# Mutating a nanobody against a nucleotidyltransferase domain

A phenylalanine in a loop, with aspartates nearby, marks our site on a nucleotidyltransferase domain-containing protein from an Alphaproteobacteria bacterium. The binder is a nanobody, with three variable loops, CDR1 to CDR3, on a supporting framework.

Target sequence: MHTISEPFEAARFAASVVRRHIPDPSYKVFLFGSRADGSAHERSDIDIGIEGPAPVASAILAAIEDDLEEAPTLYSFDFVDFSRLPEKVRQVAQTRTSL

Starting nanobody: QVQLQESGGGLVEAGGSLRLSCLGSGLGLPLVVAGWFRQAPGKEREFVASIIRSSGTTNYADSVKGRFTISRDNAKNTVYLQMSSLKPEDTAVYYCAGAASGRPPVWGQGTQVTVSS

A model of the two together, with the target as the first chain:
Amino acid sequence: MHTISEPFEAARFAASVVRRHIPDPSYKVFLFGSRADGSAHERSDIDIGIEGPAPVASAILAAIEDDLEEAPTLYSFDFVDFSRLPEKVRQVAQTRTSL
Amino acid sequence: QVQLQESGGGLVEAGGSLRLSCLGSGLGLPLVVAGWFRQAPGKEREFVASIIRSSGTTNYADSVKGRFTISRDNAKNTVYLQMSSLKPEDTAVYYCAGAASGRPPVWGQGTQVTVSS
């Protein structure tokens, strides 16, 4: 198995995991936080967000989290369903990189 | 489901300060996105402030900019709201909300802040 060492490559891998569980293209998958706004250090987490027309079911979120924990990378992922957050809270993650 | 627990509310004179704390007990997971909301009697719950764990990026309601500061202590999984220059119109029940990785957002039960003139 090849270990993913480049952070954006790892983010794209995480997005592919999300898409296996949520193939509906009306859901956007994106990088947010320090990796998106340029403040990340070499060891910073990779923050992955999803946003769509309806909240993602809790069982699906859990399944995605489980698969991300098995990813072949040294990076840690955070995964947040923005569809469940109040609109004003979503504004804290205005800087995003589409995946 | 895990609840967030707010503390630090109370009665304070106008112009005073309070610091609210929000403890994410039960799961031990850090909140990736967290925020504070408030609800005054007869009004809808309104946004106060939010923070992203990784970047420390914050967002504030216009009504509190320059007076309130949201921050976090990752070692304690605690989110704070430092409130300064308090006004009677800041009187409300203050709620913490946030999301850990792979989890739905959770809310606290609220802490009362009363600002007397």

Every structure and binding verdict here comes from computation, not measurement. Numbering runs sequentially along each chain, without an antibody scheme. Mutations are always in the nanobody, and each round modifies and challenges the incumbent, the best design so far.

## Round 1: S54H+G102E

Problem: Is S54H+G102E tolerated without loss of affinity?

Solution: No, predicted affinity falls sharply. In the incumbent, CDR2's Ser54 hydrogen-bonds to target Asp47 and the Ser34 backbone, while CDR3's Gly102 pairs backbone to backbone with target Phe79. The variant cannot be placed confidently, so we have no new contacts to inspect. Either larger side chain may crowd a close fit.

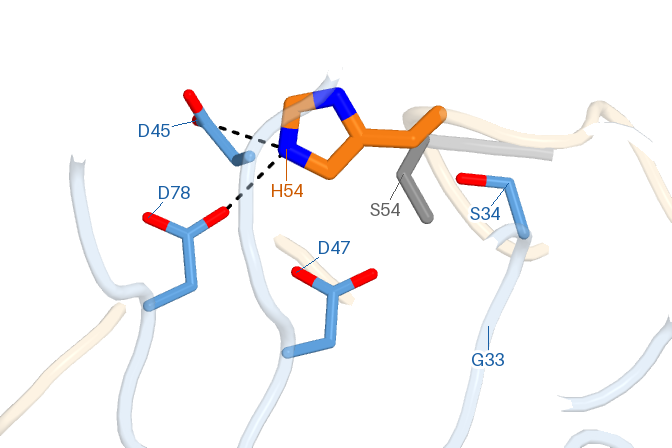
S54H near target Ser34, Asp45, Asp47 and Asp78, with the old side chain gray, the new one orange and target residues blue. Here and below, any dashes link polar atoms that lie close in one sampled model; some don't hold up in repeat predictions, and the text doesn't count them.

## Round 2: S50Y+S101I

Problem: What happens to binding in the S50Y+S101I variant?

Solution: It likely goes far down. CDR2's Ser50 rests against target Val92. CDR3's Ser101 touches target Asp78 and hydrogen-bonds to Glu65 and the Phe79 backbone. Both replacements add bulk, and isoleucine has no hydroxyl, but without a reliable pose we cannot apportion blame.

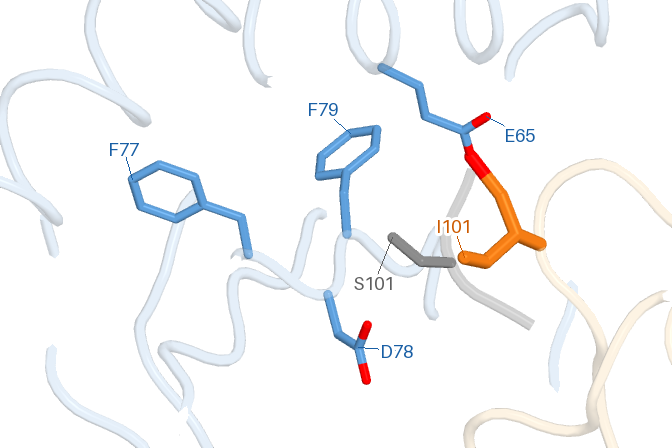
S101I beside target Glu65, Phe77, Asp78 and Phe79.

## Round 3: V32T+S54G

Problem: Does V32T+S54G make the nanobody bind better?

Solution: No, it is predicted to bind worse. In CDR1, Thr32 keeps valine's contacts with target Phe32, Asp78 and Val80. Gly54 gives up both of serine's hydrogen bonds and holds no lasting contact. That loss is the more visible suspect, although threonine's polarity could also cost something.

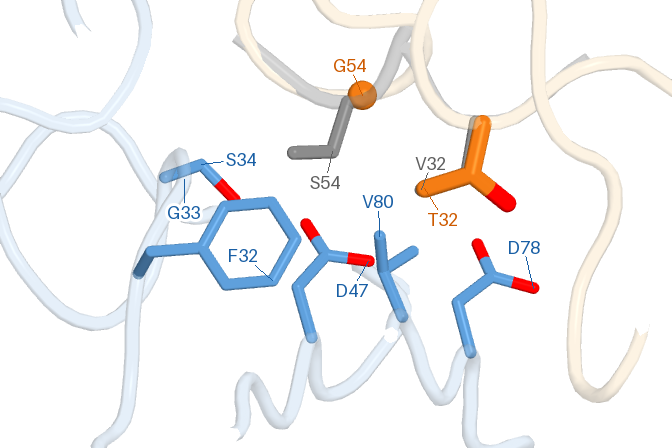
V32T and S54G among target Phe32, Ser34, Asp47, Asp78 and Val80.

## Round 4: S55R+T57V

Problem: Explain what S55R+T57V does to binding.

Solution: It impairs predicted binding. In CDR2, Arg55 trades serine's packing against target Gly33 and Ser34 for a salt bridge to Asp37, while Val57 loses threonine's hydrogen bond to that aspartate. Neighboring contacts shift too, with Ser50 leaving target Val92. The new charge pair apparently fails to pay for the rearrangement.

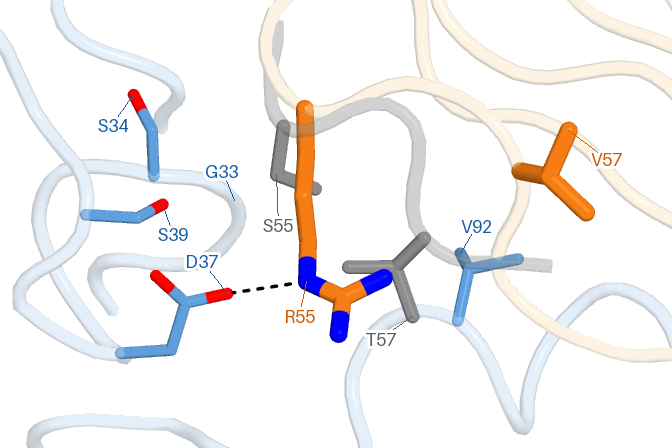
S55R and T57V near target Gly33, Ser34 and Asp37.

## Round 5: R53H+S101Y

Problem: Would R53H+S101Y disrupt binding?

Solution: Yes, severely, in the prediction. CDR2's Arg53 forms salt bridges with target Asp45 and Asp78, whereas the shorter, mostly neutral histidine only grazes Asp78. Tyr101 lies against target Glu65, Phe77, Asp78 and Phe79 but lacks serine's hydrogen bonds. Extra packing seems a poor exchange for these polar links.

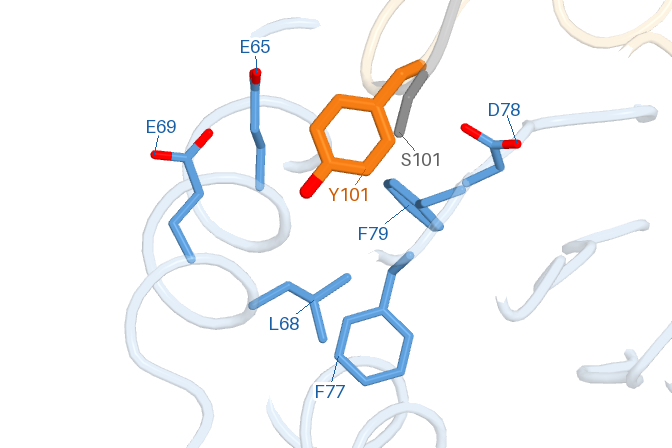
S101Y against target Glu65, Phe77, Asp78 and Phe79.

## Round 6: S101G+P104N

Problem: True or false: with S101G+P104N, the nanobody no longer binds as well as the incumbent.

Solution: False; it is expected to bind about as well, and the incumbent stays. Gly101 only brushes target Glu65 and Phe79, and Gly102's backbone switches from Phe79 to Glu65. Further along CDR3, Asn104 keeps proline's contact with target Arg84 and adds a hydrogen bond to the Asp81 backbone. Gains may offset losses, so small size at 101 could matter more than the hydroxyl.

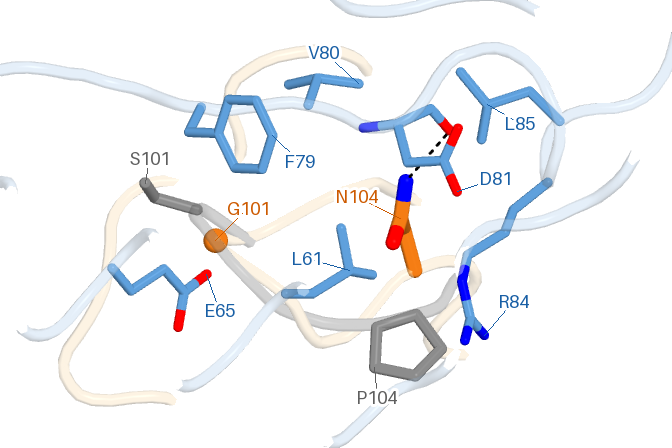
S101G and P104N near target Glu65, Phe79, Asp81 and Arg84.

## Round 7: S54A+N59D

Problem: Can the nanobody take S54A+N59D without losing affinity?

Solution: No, computed affinity drops steeply. Ala54 cannot make serine's hydrogen bonds and scarcely reaches target Ser34 and Asp47. CDR2's Asp59 touches target Val92 as asparagine does, but brings a charge to that nonpolar side chain. Either change could hurt, though losing the hydroxyl at 54 keeps coinciding with setbacks.

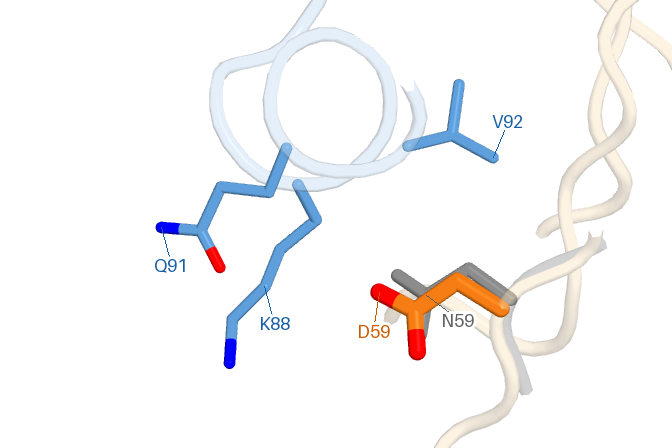
N59D beside target Lys88, Gln91 and Val92.

## Round 8: I52M+R53K

Problem: What happens to binding with I52M+R53K?

Solution: It likely stays put, and so does the incumbent. In CDR2, Met52 covers the same target residues as isoleucine: Phe32, Gly33, Val92 and Ala93. Lys53 retains both salt bridges, to target Asp45 and Asp78. A few neighboring contacts fade, but preserving hydrophobicity at one position and charge at the other seems sufficient.

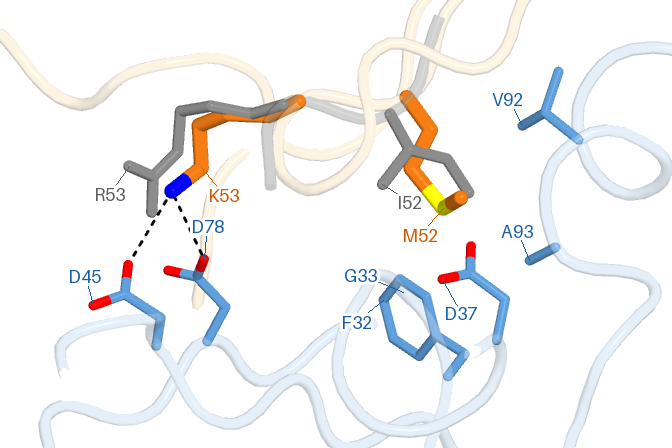
I52M and R53K among target Phe32, Gly33, Asp45, Asp78, Val92 and Ala93.

## Round 9: S54P+P104R

Problem: A quick one: does S54P+P104R improve binding?

Solution: No, modelled binding is far worse, and no trustworthy pose emerges. Proline at 54 removes the hydroxyl serving target Ser34 and Asp47 and restricts the backbone. Arginine at 104 puts a positive charge where proline meets target Arg84. Both are plausible causes.

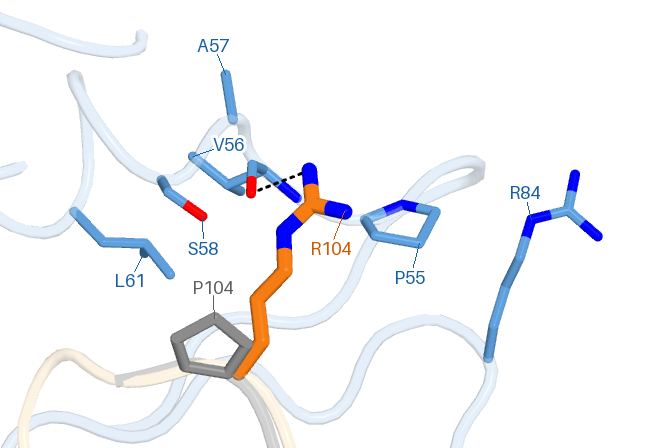
P104R near target Ser58, Leu61 and Arg84.

## Round 10: V32E+S55T

Problem: Explain the effect of V32E+S55T on binding.

Solution: It greatly weakens predicted binding. Glu32 loses valine's contact with target Phe32 and brings negative charge close to Asp47 and Asp78. Thr55 keeps serine's contacts with target Gly33 and Ser34, although Ser54 loses its bond to the Ser34 backbone. Repulsion between the acids is the likeliest explanation.

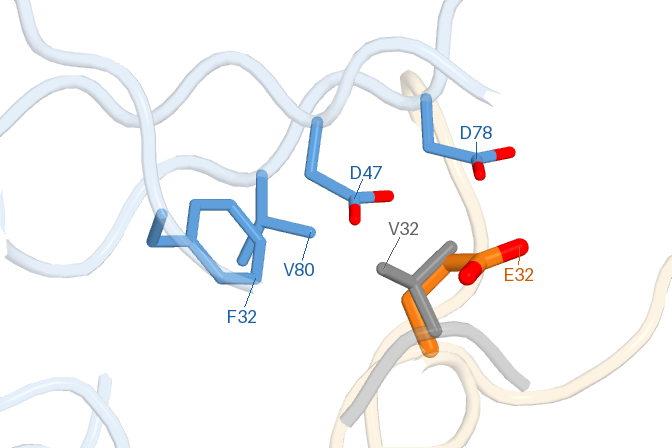
V32E beside target Phe32, Asp47, Asp78 and Val80.

## Round 11: I51L+G102Q

Problem: Would I51L+G102Q disturb binding?

Solution: Yes, a large loss is predicted. CDR2's position 51 hardly meets target Val92 with either side chain. Gln102 keeps the backbone pairing with target Phe79 and adds packing against it and Glu65. Elsewhere, contacts with target Phe32, Gly33 and Val89 slip. The local contacts do not explain so large a fall; perhaps the loop needs glycine's flexibility.

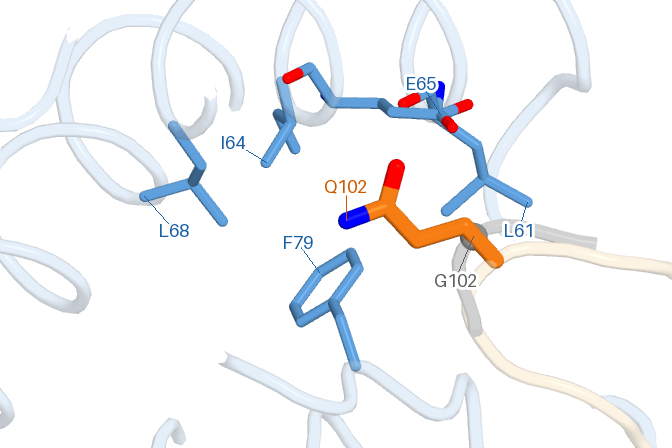
G102Q near target Leu61, Glu65 and Phe79.

## Round 12: S55Q+N59Q

Problem: True or false: S55Q+N59Q binds less well than the incumbent.

Solution: True, according to the prediction. Gln55 keeps target Ser34 but loses Gly33. Gln59 exchanges asparagine's packing on target Val92 for glancing contacts with Gln91, Val92 and Gln94. The longer side chains appear to fit less snugly, and the starting design remains the incumbent.

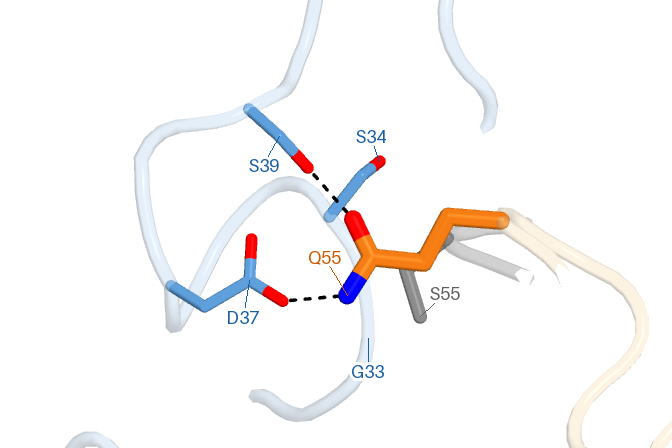
S55Q near target Gly33, Ser34 and Asp37.

## Round 13: V33I+T57Q

Problem: Is V33I+T57Q tolerated without loss of affinity?

Solution: Yes, and predicted affinity even improves. CDR1's Ile33 keeps valine's contact with target Phe32 and also reaches Phe82, plausibly filling hydrophobic space. Gln57 replaces threonine's hydrogen bond to target Asp37 with packing and a hydrogen bond to Gln94. Either could supply the gain, and both carry forward in the new incumbent.

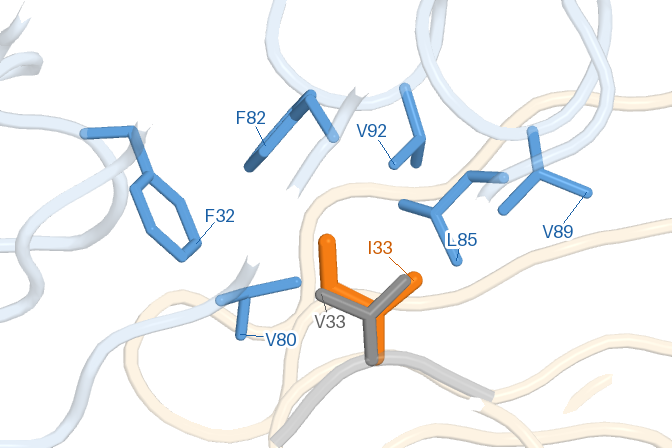
V33I among target Phe32, Val80, Phe82 and Leu85.

## Round 14: I33S+A100V

Problem: What happens to binding in the I33S+A100V variant?

Solution: It likely plunges. Ser33 abandons both target phenylalanines, Phe32 and Phe82, while CDR3's Val100 skims target Phe79 just as alanine does. The nanobody's Phe47 and Asn59 also lose contacts with target Val89 and Val92. This suggests that position 33 needs hydrophobic bulk, and the incumbent keeps its isoleucine.

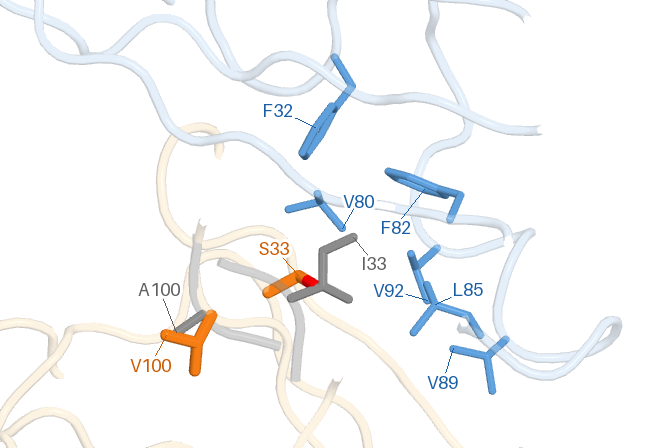
I33S and A100V, with target Phe32, Val80, Phe82 and Val89.

## Round 15: R103Q+P105F

Problem: Does R103Q+P105F make the nanobody bind better?

Solution: Yes, predicted binding goes up. In CDR3, Arg103 has no persistent partner, and glutamine there only brushes target Leu61. Phe105 keeps proline's contacts with target Arg84 and Leu85 and extends to Pro86. The ring's wider nonpolar coverage is the likelier benefit, though the mutations are not separated. Both join the incumbent.

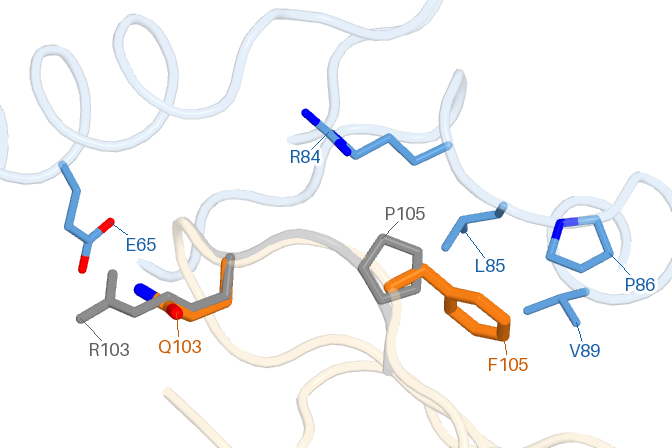
R103Q and P105F near target Glu65, Arg84, Leu85 and Pro86.

## Round 16: A99Q+A100T

Problem: Explain what A99Q+A100T does to binding.

Solution: It lowers predicted binding. CDR3's Ala99 lightly touches target Val80 and Leu85, whereas Gln99 presses against Leu85. Thr100, like alanine, hardly meets target Phe79. Neither polar group gains a hydrogen bond to the target, which may make them costly in these nonpolar surroundings. The incumbent keeps both alanines.

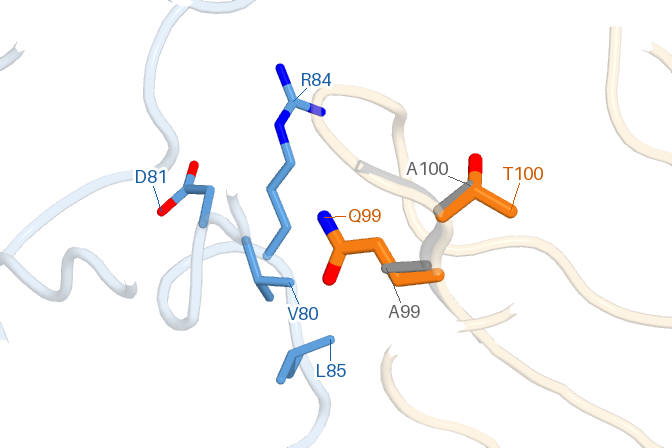
A99Q and A100T, with target Val80, Asp81, Arg84 and Leu85.

## Round 17: L29F+P30K

Problem: Would L29F+P30K disrupt binding?

Solution: No, it enhances predicted binding. In CDR1, neither Leu29 nor Pro30 holds a stable target contact, and Phe29 makes none either. Lys30, however, forms salt bridges with target Asp45 and Asp78. Charge complementarity probably explains the gain, despite Gln57 losing its packing on target Gln94, although Phe29 might help shape the loop. Both mutations carry forward.

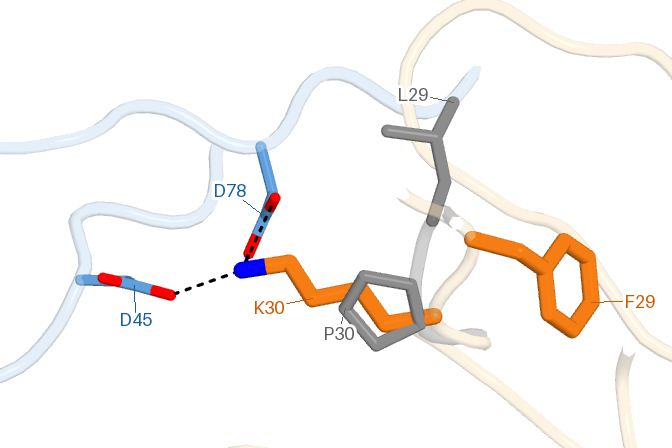
L29F and P30K, with target Asp45 and Asp78.

## The resulting design

The best design overall carries L29F+P30K+V33I+T57Q+R103Q+P105F. It is predicted to bind far better than the start, with a confidently modelled interface.

Final nanobody: QVQLQESGGGLVEAGGSLRLSCLGSGLGFKLVIAGWFRQAPGKEREFVASIIRSSGQTNYADSVKGRFTISRDNAKNTVYLQMSSLKPEDTAVYYCAGAASGQPFVWGQGTQVTVSS

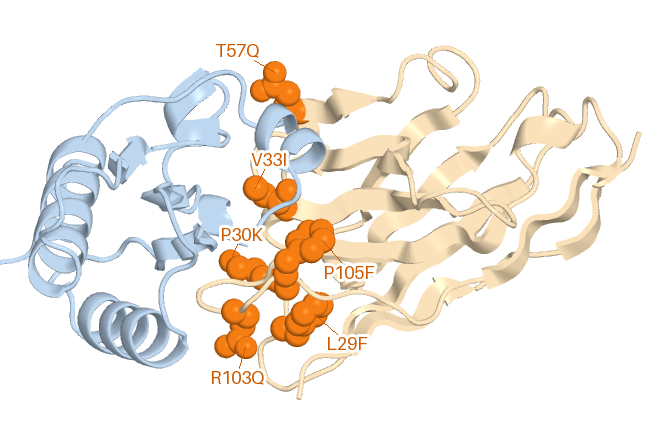
The final complex, with the target pale blue, the nanobody pale orange and side chains that differ from the start as orange spheres.

## What this target wants

The predictions favor a hydrophobic center: nanobody Val32, Ile33 and isoleucine or methionine at 52 around target Phe32, with Ile33 also reaching Phe82. Beside it, framework Phe37 and Phe47 and CDR3's Phe105 cover the target surface around Pro86 and Val89, while Ser50 and Asn59 meet Val92.

They also favor a positive side chain facing target Asp45 and Asp78. Arginine or lysine at 53 serves early on, and Lys30 holds those salt bridges in the final model. Close approaches appear to suit small residues: Ser54 bonding to target Ser34 and Asp47, Ser55 beside it, and Ser101 and Gly102 along target Phe79.

The predictions argue against acid at nanobody position 32, a small polar residue at 33, replacing Ser54, and added bulk at 55 or 99 through 102. Since every round pairs two mutations, these preferences for single positions remain inferences.